# A minibinder against a Lactobacillus crispatus phage protein

The binder covers an exposed strand of the target, the loops around it and parts of nearby helices, a surface where aromatic side chains lie among acidic ones. The target is a phage protein from Lactobacillus crispatus, possibly a single domain of it, and the binder is a 64-residue miniprotein. All structures here are computed, and every change in binding reflects how a model rates the variant's interface, with nothing measured.

Target sequence: MTKLKYYEASADNDNFAVVEATSPGQAKYKYIQGDVVPFFEGYDNSDCEFTEVRVRRLKKLDNFEPNDTFNILKTLITQYSWTFSDGFCELDDSSYSDESLRHYLEYGDVDFQED

Starting binder: PKYVIYAVRLFGRPYFFPVKREEGKSSQEVIDEILDYLYETGDPELREAVREERERLEERRARQ

Structure prediction before any mutation:
Amino acid sequence: MTKLKYYEASADNDNFAVVEATSPGQAKYKYIQGDVVPFFEGYDNSDCEFTEVRVRRLKKLDNFEPNDTFNILKTLITQYSWTFSDGFCELDDSSYSDESLRHYLEYGDVDFQED
Amino acid sequence: PKYVIYAVRLFGRPYFFPVKREEGKSSQEVIDEILDYLYETGDPELREAVREERERLEERRARQ
Repeated sequence: MTKLKYYEASADNDNFAVVEATSPGQAKYKYIQGDVVPFFEGYDNSDCEFTEVRVRRLKKLDNFEPNDTFNILKTLITQYSWTFSDGFCELDDSSYSDESLRHYLEYGDVDFQED
Repeated sequence: PKYVIYAVRLFGRPYFFPVKREEGKSSQEVIDEILDYLYETGDPELREAVREERERLEERRARQ
């Protein structure tokens, strides 16, 4: 029985990613290799040194499958206070609804219906 | 620092770029930077997808 653990990883600046890994060391390695949670394929981090990578446990994501995009995003927004932006509208924990996130994932727009 | 997940659509699916929010930059400016990065580093298929996403965003902007 393998527990799925998640980490926030970064290289001391903006290139944040979410990584599924069994340990902090594996999380740093995966971050540098670009082996990140699907849809979080951000900037190329292959030129980072191992010691420059910072990781932080995201325990509230534990045991989601890595392709469970809806629940991973929902948890980041509603429980870690991340903001989601499509460039026109923002979705944060105060404005969050399941329908808005599902609409974006299906149609490409965050739709608050009344704005 | 507050993180923002910026989303662009390429090949009919979303791609997410978590970034610390920067003062003085709009979300559209950040998305433009992300698209520039993808265009500069991408193969021809990705470059075409970036052009398509820019058109979609421009059309959406014009409707607002």

In the starting model, the binder's first strand pairs with the target's strand at Thr83 and Ser85. Its second strand runs past the target's loop from Phe39 to Tyr43, while its two helices reach target residues around Gly87, Phe88 and Asp109. Each round makes one substitution in the best design so far and is judged against that design.

## Round 1: V19L

Replacing Val19 with leucine, in the binder's second strand, gives a predicted gain. Valine makes no lasting contact with the target, whereas leucine brushes the target's Asp14, Asn15, Phe16 and Tyr43. Next door, binder Pro18 gains a backbone hydrogen bond to target Phe16. The slightly longer side chain may help this end of the strand settle against the target's loops. V19L is carried forward.

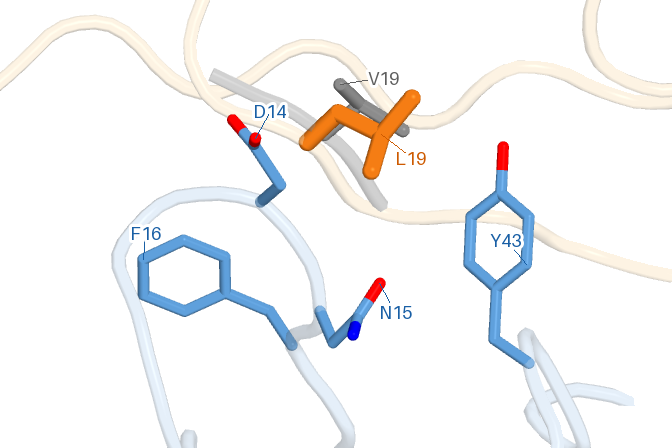
V19L beside target Asp14, Asn15, Phe16 and Tyr43, with the old side chain in gray, the new one in orange and the target's residues in blue. Each close-up shows one of several predicted models, with close polar atoms joined by dashes; the text counts only contacts that most of the models share.

## Round 2: K20A

The calculation favors alanine in place of Lys20, the next residue along the strand. Lysine rests against the target's Asn13 and Phe16. Alanine gives up those contacts, and a backbone hydrogen bond forms to target Asp14. Removing a long, flexible side chain plausibly lets the main chain approach this loop more closely. K20A joins V19L in the best design so far.

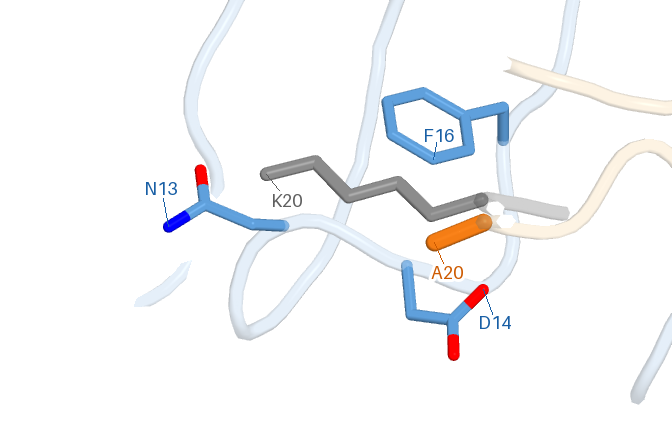
K20A with target Asn13, Asp14 and Phe16.

## Round 3: Y15K

Lysine at position 15, also in the binder's second strand, brings a predicted loss. Tyr15 lies against target Glu41, and lysine keeps that contact and adds a salt bridge. However, binder Arg13 loses its own salt bridge to Glu41, and both Arg13 and Pro14 come away from target Phe39. Binder Ile5 and Phe16 pick up contacts elsewhere, but these apparently do not compensate. The new charge may simply compete for an acid that already has a partner, so tyrosine stays.

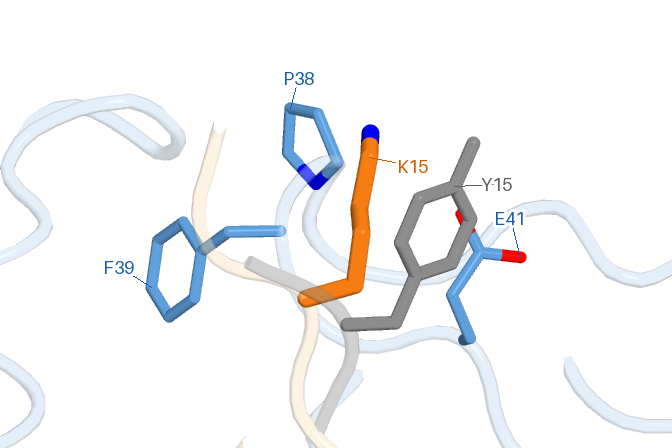
Y15K with target Pro38, Phe39 and Glu41.

## Round 4: R9G

Changing Arg9 of the binder's first strand to glycine causes a large predicted loss. Arginine hydrogen-bonds to the backbone of target Tyr104 and lies along Tyr104 and Gly108, and glycine retains none of this. Binder Arg13 and Pro14 also leave target Phe39, and the Arg13 salt bridge to target Glu41 breaks. New helix contacts appear at target Asp86 and Gly87.

The damage probably combines the loss of an anchoring side chain with glycine's tendency to loosen a strand. Arg9 is retained.

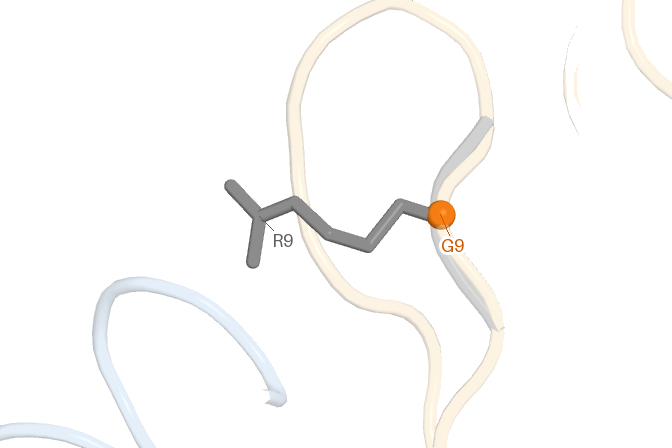
R9G with the old binder laid onto the new pose, where no target residue is close enough to be drawn.

## Round 5: Q64F

Phenylalanine in place of Gln64, the binder's last residue, is disfavored by the calculation. Both side chains touch target Phe88, so the ring finds no new partner. Far from the substitution, binder Ala20 loses its backbone hydrogen bond to target Asp14. The local contacts do not explain this result, and glutamine remains.

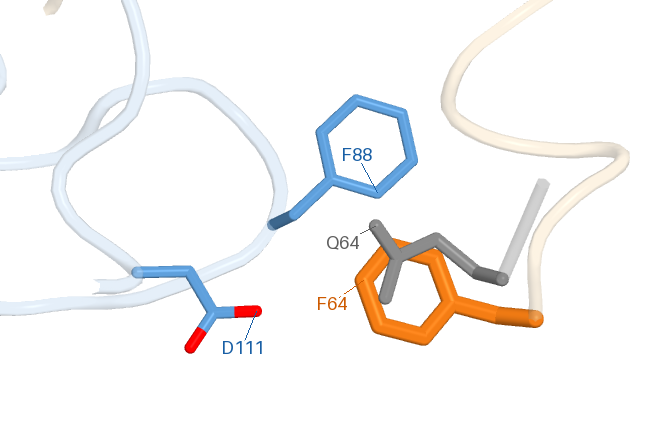
Q64F with target Phe88 and Asp111.

## Round 6: I5T

A predicted loss follows when Ile5, in the middle of the binder's first strand, becomes threonine. Isoleucine sits against the target's Trp82 and Phe84 while its backbone pairs with Thr83 and Ser85. Threonine preserves the pairing and the Phe84 contact, but trades Trp82 for Phe39 and gains a backbone hydrogen bond to target Tyr104.

The surrounding contacts rearrange too, with binder Ala7 leaving target Phe84 for Gly108 and binder Arg13 leaving target Phe39. A smaller, polar side chain probably fills this aromatic hollow less well, so Ile5 is kept.

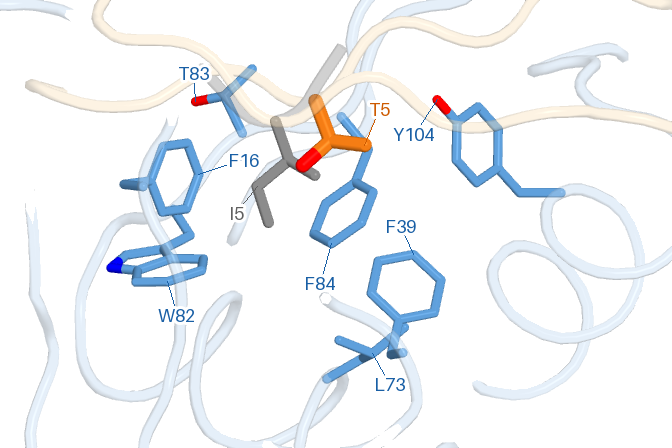
I5T among target Phe16, Phe39, Leu73, Trp82, Thr83, Phe84 and Tyr104.

## Round 7: L57A

The calculation disfavors shortening Leu57, in the binder's second helix, to alanine. Leucine only grazes the target's Asp86 and Phe88. Alanine sits against Phe88, and binder Gln28 and Ile31 gain contacts with target Gly87 and Asp86. These changes offer no clear reason for a loss, although leucine may help support the binder's own helices. The substitution is dropped.

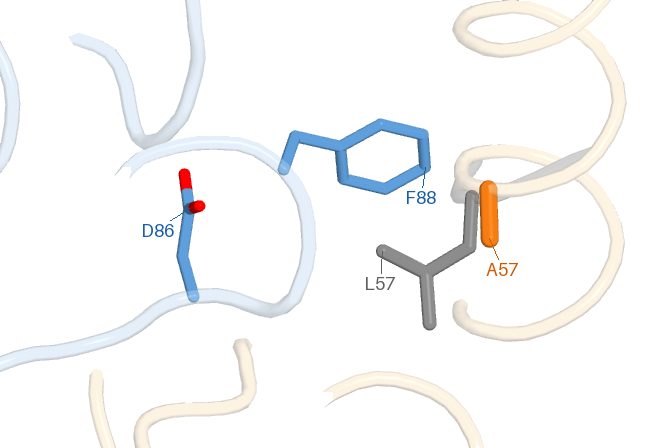
L57A with target Asp86 and Phe88.

## Round 8: Y3K

Swapping Tyr3 for lysine, near the start of the binder's first strand, yields a predicted gain. Like tyrosine, lysine lies against the target's Glu8, Phe16 and Trp82 and keeps the backbone pairing with Thr83. It adds a salt bridge to Glu8, though it also brings a positive charge near target Arg56. Elsewhere, the binder's own Arg56 forms a salt bridge with target Asp109.

The benefit could come from shedding a bulky ring as well as from these charge pairs, and this round cannot separate them. Y3K is carried forward with V19L and K20A.

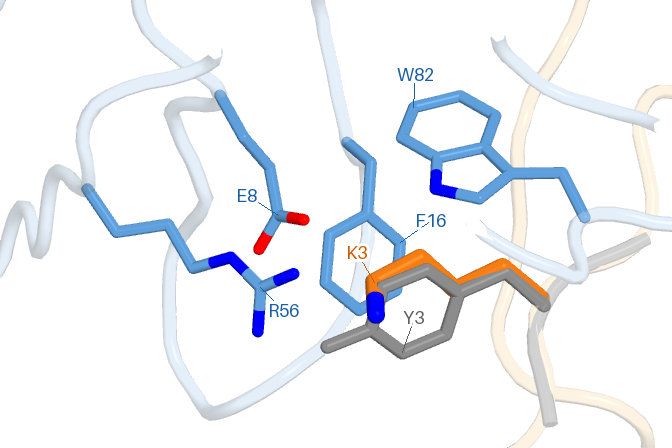
Y3K with target Glu8, Phe16, Arg56 and Trp82.

## Round 9: L19F

Enlarging binder Leu19 to phenylalanine results in a predicted loss. Leucine now rests on the target's Asn15 and Tyr43, and the ring keeps both and reaches Asp14. Binder Pro14 and Gln28 also gain contacts, but the backbone hydrogen bond between binder Phe16 and target Gly42 disappears. Together with round 1, this suggests a size preference in which valine falls short and phenylalanine nudges the strand out of place. Leucine stays.

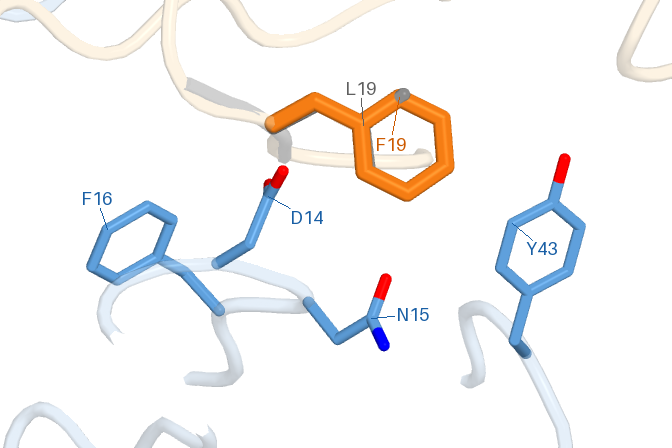
L19F with target Asp14, Asn15, Phe16 and Tyr43.

## Round 10: F17M

Methionine in place of Phe17, in the binder's second strand, is disfavored by the calculation. Either residue covers the target's Gly42 and Tyr43, but with methionine, binder Leu19 loses touch with target Asn15, while binder Gln28 picks up target Gly87. A flat, rigid ring probably lies over the exposed glycine backbone and its neighboring tyrosine better than a flexible chain does. Phe17 is kept.

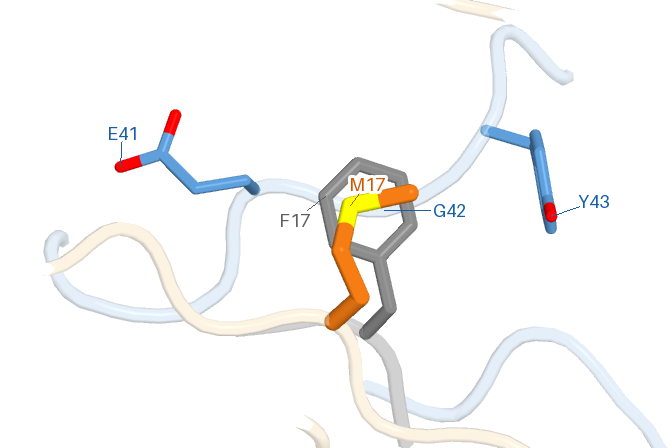
F17M with target Glu41, Gly42 and Tyr43.

## Round 11: I31E

Putting glutamate at position 31, in the binder's first helix, leads to a predicted loss. Ile31 makes only glancing contact with the target's Asp86 and Gly87. Glutamate sits against Gly87 and hydrogen-bonds to its backbone. That bond may be outweighed by placing a negative charge near Asp86, or by removing a hydrophobic residue from the binder's fold. The best design so far keeps isoleucine.

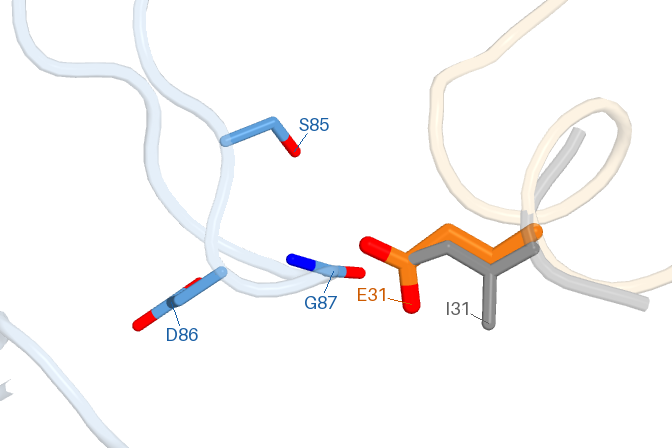
I31E with target Ser85, Asp86 and Gly87.

## Round 12: R13N

The calculation strongly disfavors asparagine in place of Arg13, at the start of the binder's second strand. Arginine lies against target Phe39 and forms a salt bridge with target Glu41. The shorter, neutral asparagine holds on to neither.

Binder Pro14 also leaves Phe39, and the first strand's contacts shift. Binder Ile5 and Ala7 gain backbone hydrogen bonds to target Tyr104, while Ala7 loses target Phe84 and binder Arg9 loses target Gly108. Arginine's length and charge seem to secure this whole edge of the interface, and it is retained.

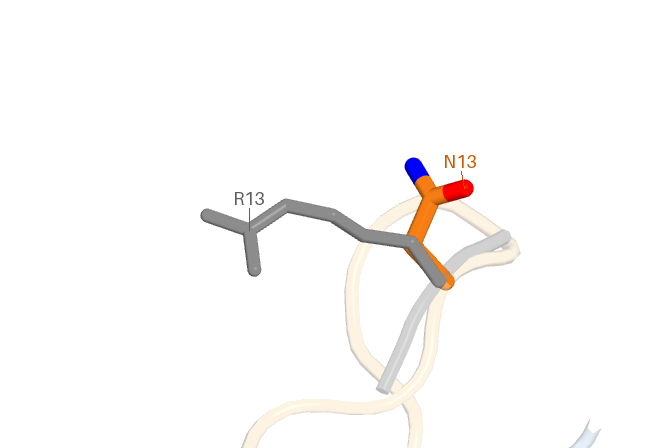
R13N with the old binder laid onto the new pose, where no target residue is near enough to be drawn.

## Round 13: R60Y

Tyrosine in place of Arg60, in the binder's second helix, leaves predicted binding about the same. Arginine forms salt bridges with the target's Asp86 and Asp109 and touches Phe88. Tyrosine stays in contact with all of them and hydrogen-bonds to Asp86, while binder Arg56 loses its salt bridge to Asp109. Ring packing and a hydrogen bond apparently stand in for the charge pairs. With no gain, Arg60 stays.

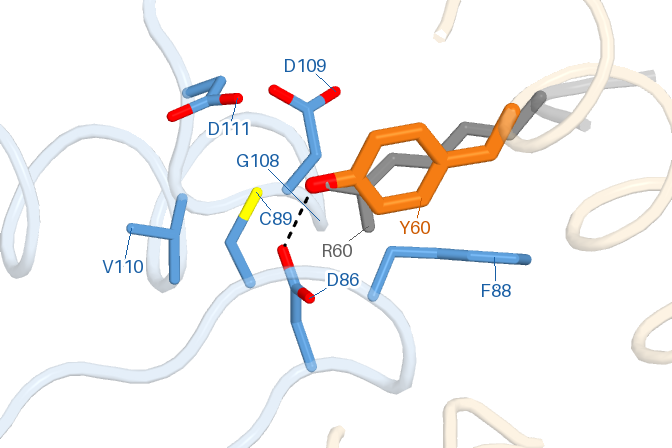
R60Y with target Asp86, Phe88, Cys89, Gly108, Asp109, Val110 and Asp111.

## Round 14: I34V

The calculation is essentially indifferent to trimming Ile34, in the binder's first helix, to valine. Both side chains just skim target Tyr43, and no other contact changes. The methyl group that is removed seems to contribute little to the interface. Isoleucine remains in the best design so far.

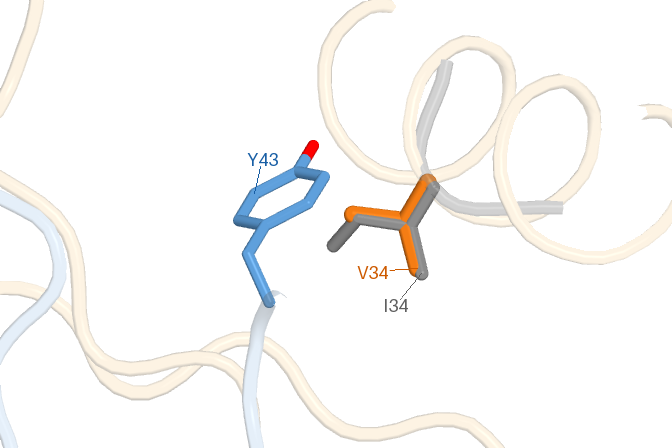
I34V with target Tyr43.

## Round 15: Y15W

Replacing binder Tyr15 with tryptophan produces neither a clear predicted gain nor a loss. Tyrosine here lightly touches the target's Phe39 and Glu41. Tryptophan lies more firmly against Glu41, and binder Phe16 gains a backbone hydrogen bond to that residue. Unlike the lysine of round 3, it leaves the contacts of binder Arg13 intact, which suggests that an uncharged aromatic suits this position. Tyr15 is kept.

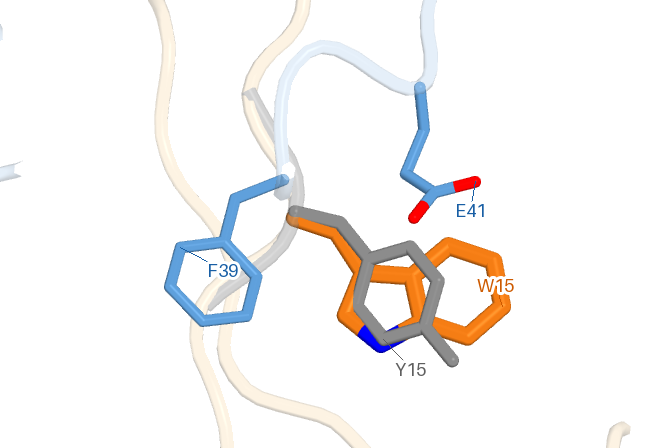
Y15W with target Phe39 and Glu41.

## Round 16: I34L

Exchanging binder Ile34 for its isomer leucine gives a predicted loss. Leucine presses more closely on target Tyr43 than isoleucine does. Meanwhile binder Phe16 loses its backbone hydrogen bond to target Gly42, and binder Arg63 loses its salt bridge to target Asp109. Since valine is tolerated, shape may be what matters, with leucine's more distant branch crowding the target's loop. The substitution is not adopted.

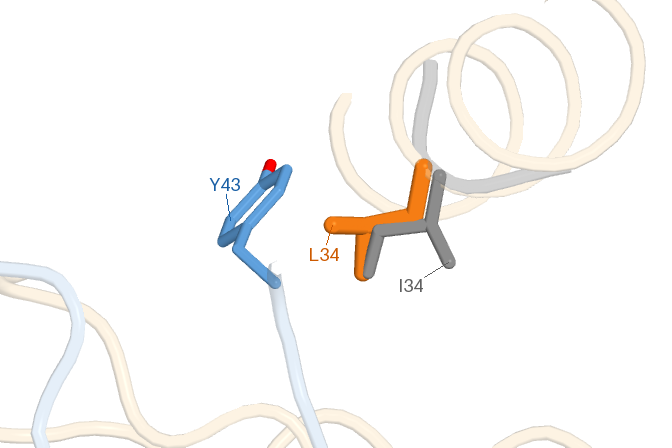
I34L with target Tyr43.

## Round 17: K3V

Valine in place of binder Lys3 makes no appreciable difference to predicted binding. It keeps the contacts with target Phe16 and Trp82 and the backbone pairing with Thr83. It gives up both the salt bridge to target Glu8 and the like-charge approach to target Arg56. Those effects may cancel, but the salt bridge is evidently dispensable, so the gain in round 8 may owe more to removing tyrosine. Lys3 stays.

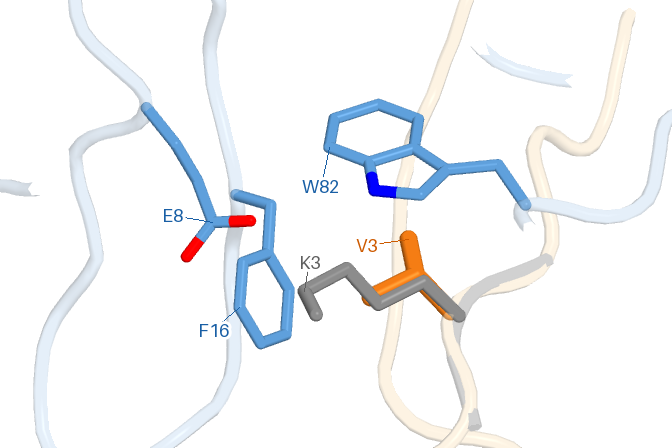
K3V with target Glu8, Phe16 and Trp82.

## The final design

The best design overall carries Y3K + V19L + K20A. It shows a large predicted gain over the starting binder, and its interface is modelled with confidence.

Final binder: PKKVIYAVRLFGRPYFFPLAREEGKSSQEVIDEILDYLYETGDPELREAVREERERLEERRARQ

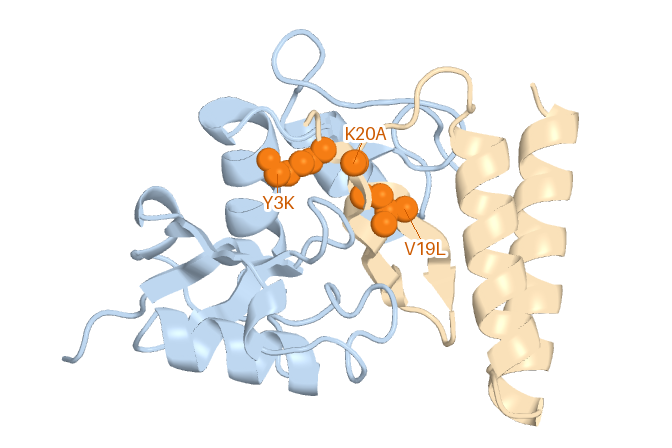
The whole final complex, with the target in pale blue, the binder in pale orange and the side chains that differ from the start as orange spheres.

## What this target wants from a binder

The predictions favor a binder whose first strand pairs with target Thr83 and Ser85, with hydrophobic Ile5 against the target's Trp82 and Phe84. On the second strand, binder Phe16 nestles among target Phe39, Phe40, Thr69, Leu73 and Phe84, although its role is not tested by substitution. The largest predicted losses come from removing binder Arg9, which reaches target Tyr104 and Gly108, and binder Arg13, which engages target Phe39 and Glu41. Both positions appear to need arginine's reach.

Elsewhere on the binder, the calculation prefers an aromatic residue at 15, a ring at 17 over target Gly42 and Tyr43, a medium-sized leucine at 19 and a small alanine at 20. Lysine or valine serves better than tyrosine at 3. Position 34 accepts isoleucine or valine, and position 60 accepts arginine or tyrosine.

The predictions argue against a polar residue at 5, a competing positive charge at 15, an acid at 31, and side chains at 19 or 34 that disturb the backbone bond to target Gly42. Alanine at 57 and phenylalanine at 64 are also disfavored, for less clear reasons. Across these rounds, an added contact or salt bridge is no assurance of a predicted gain, especially when it comes at the cost of an existing one.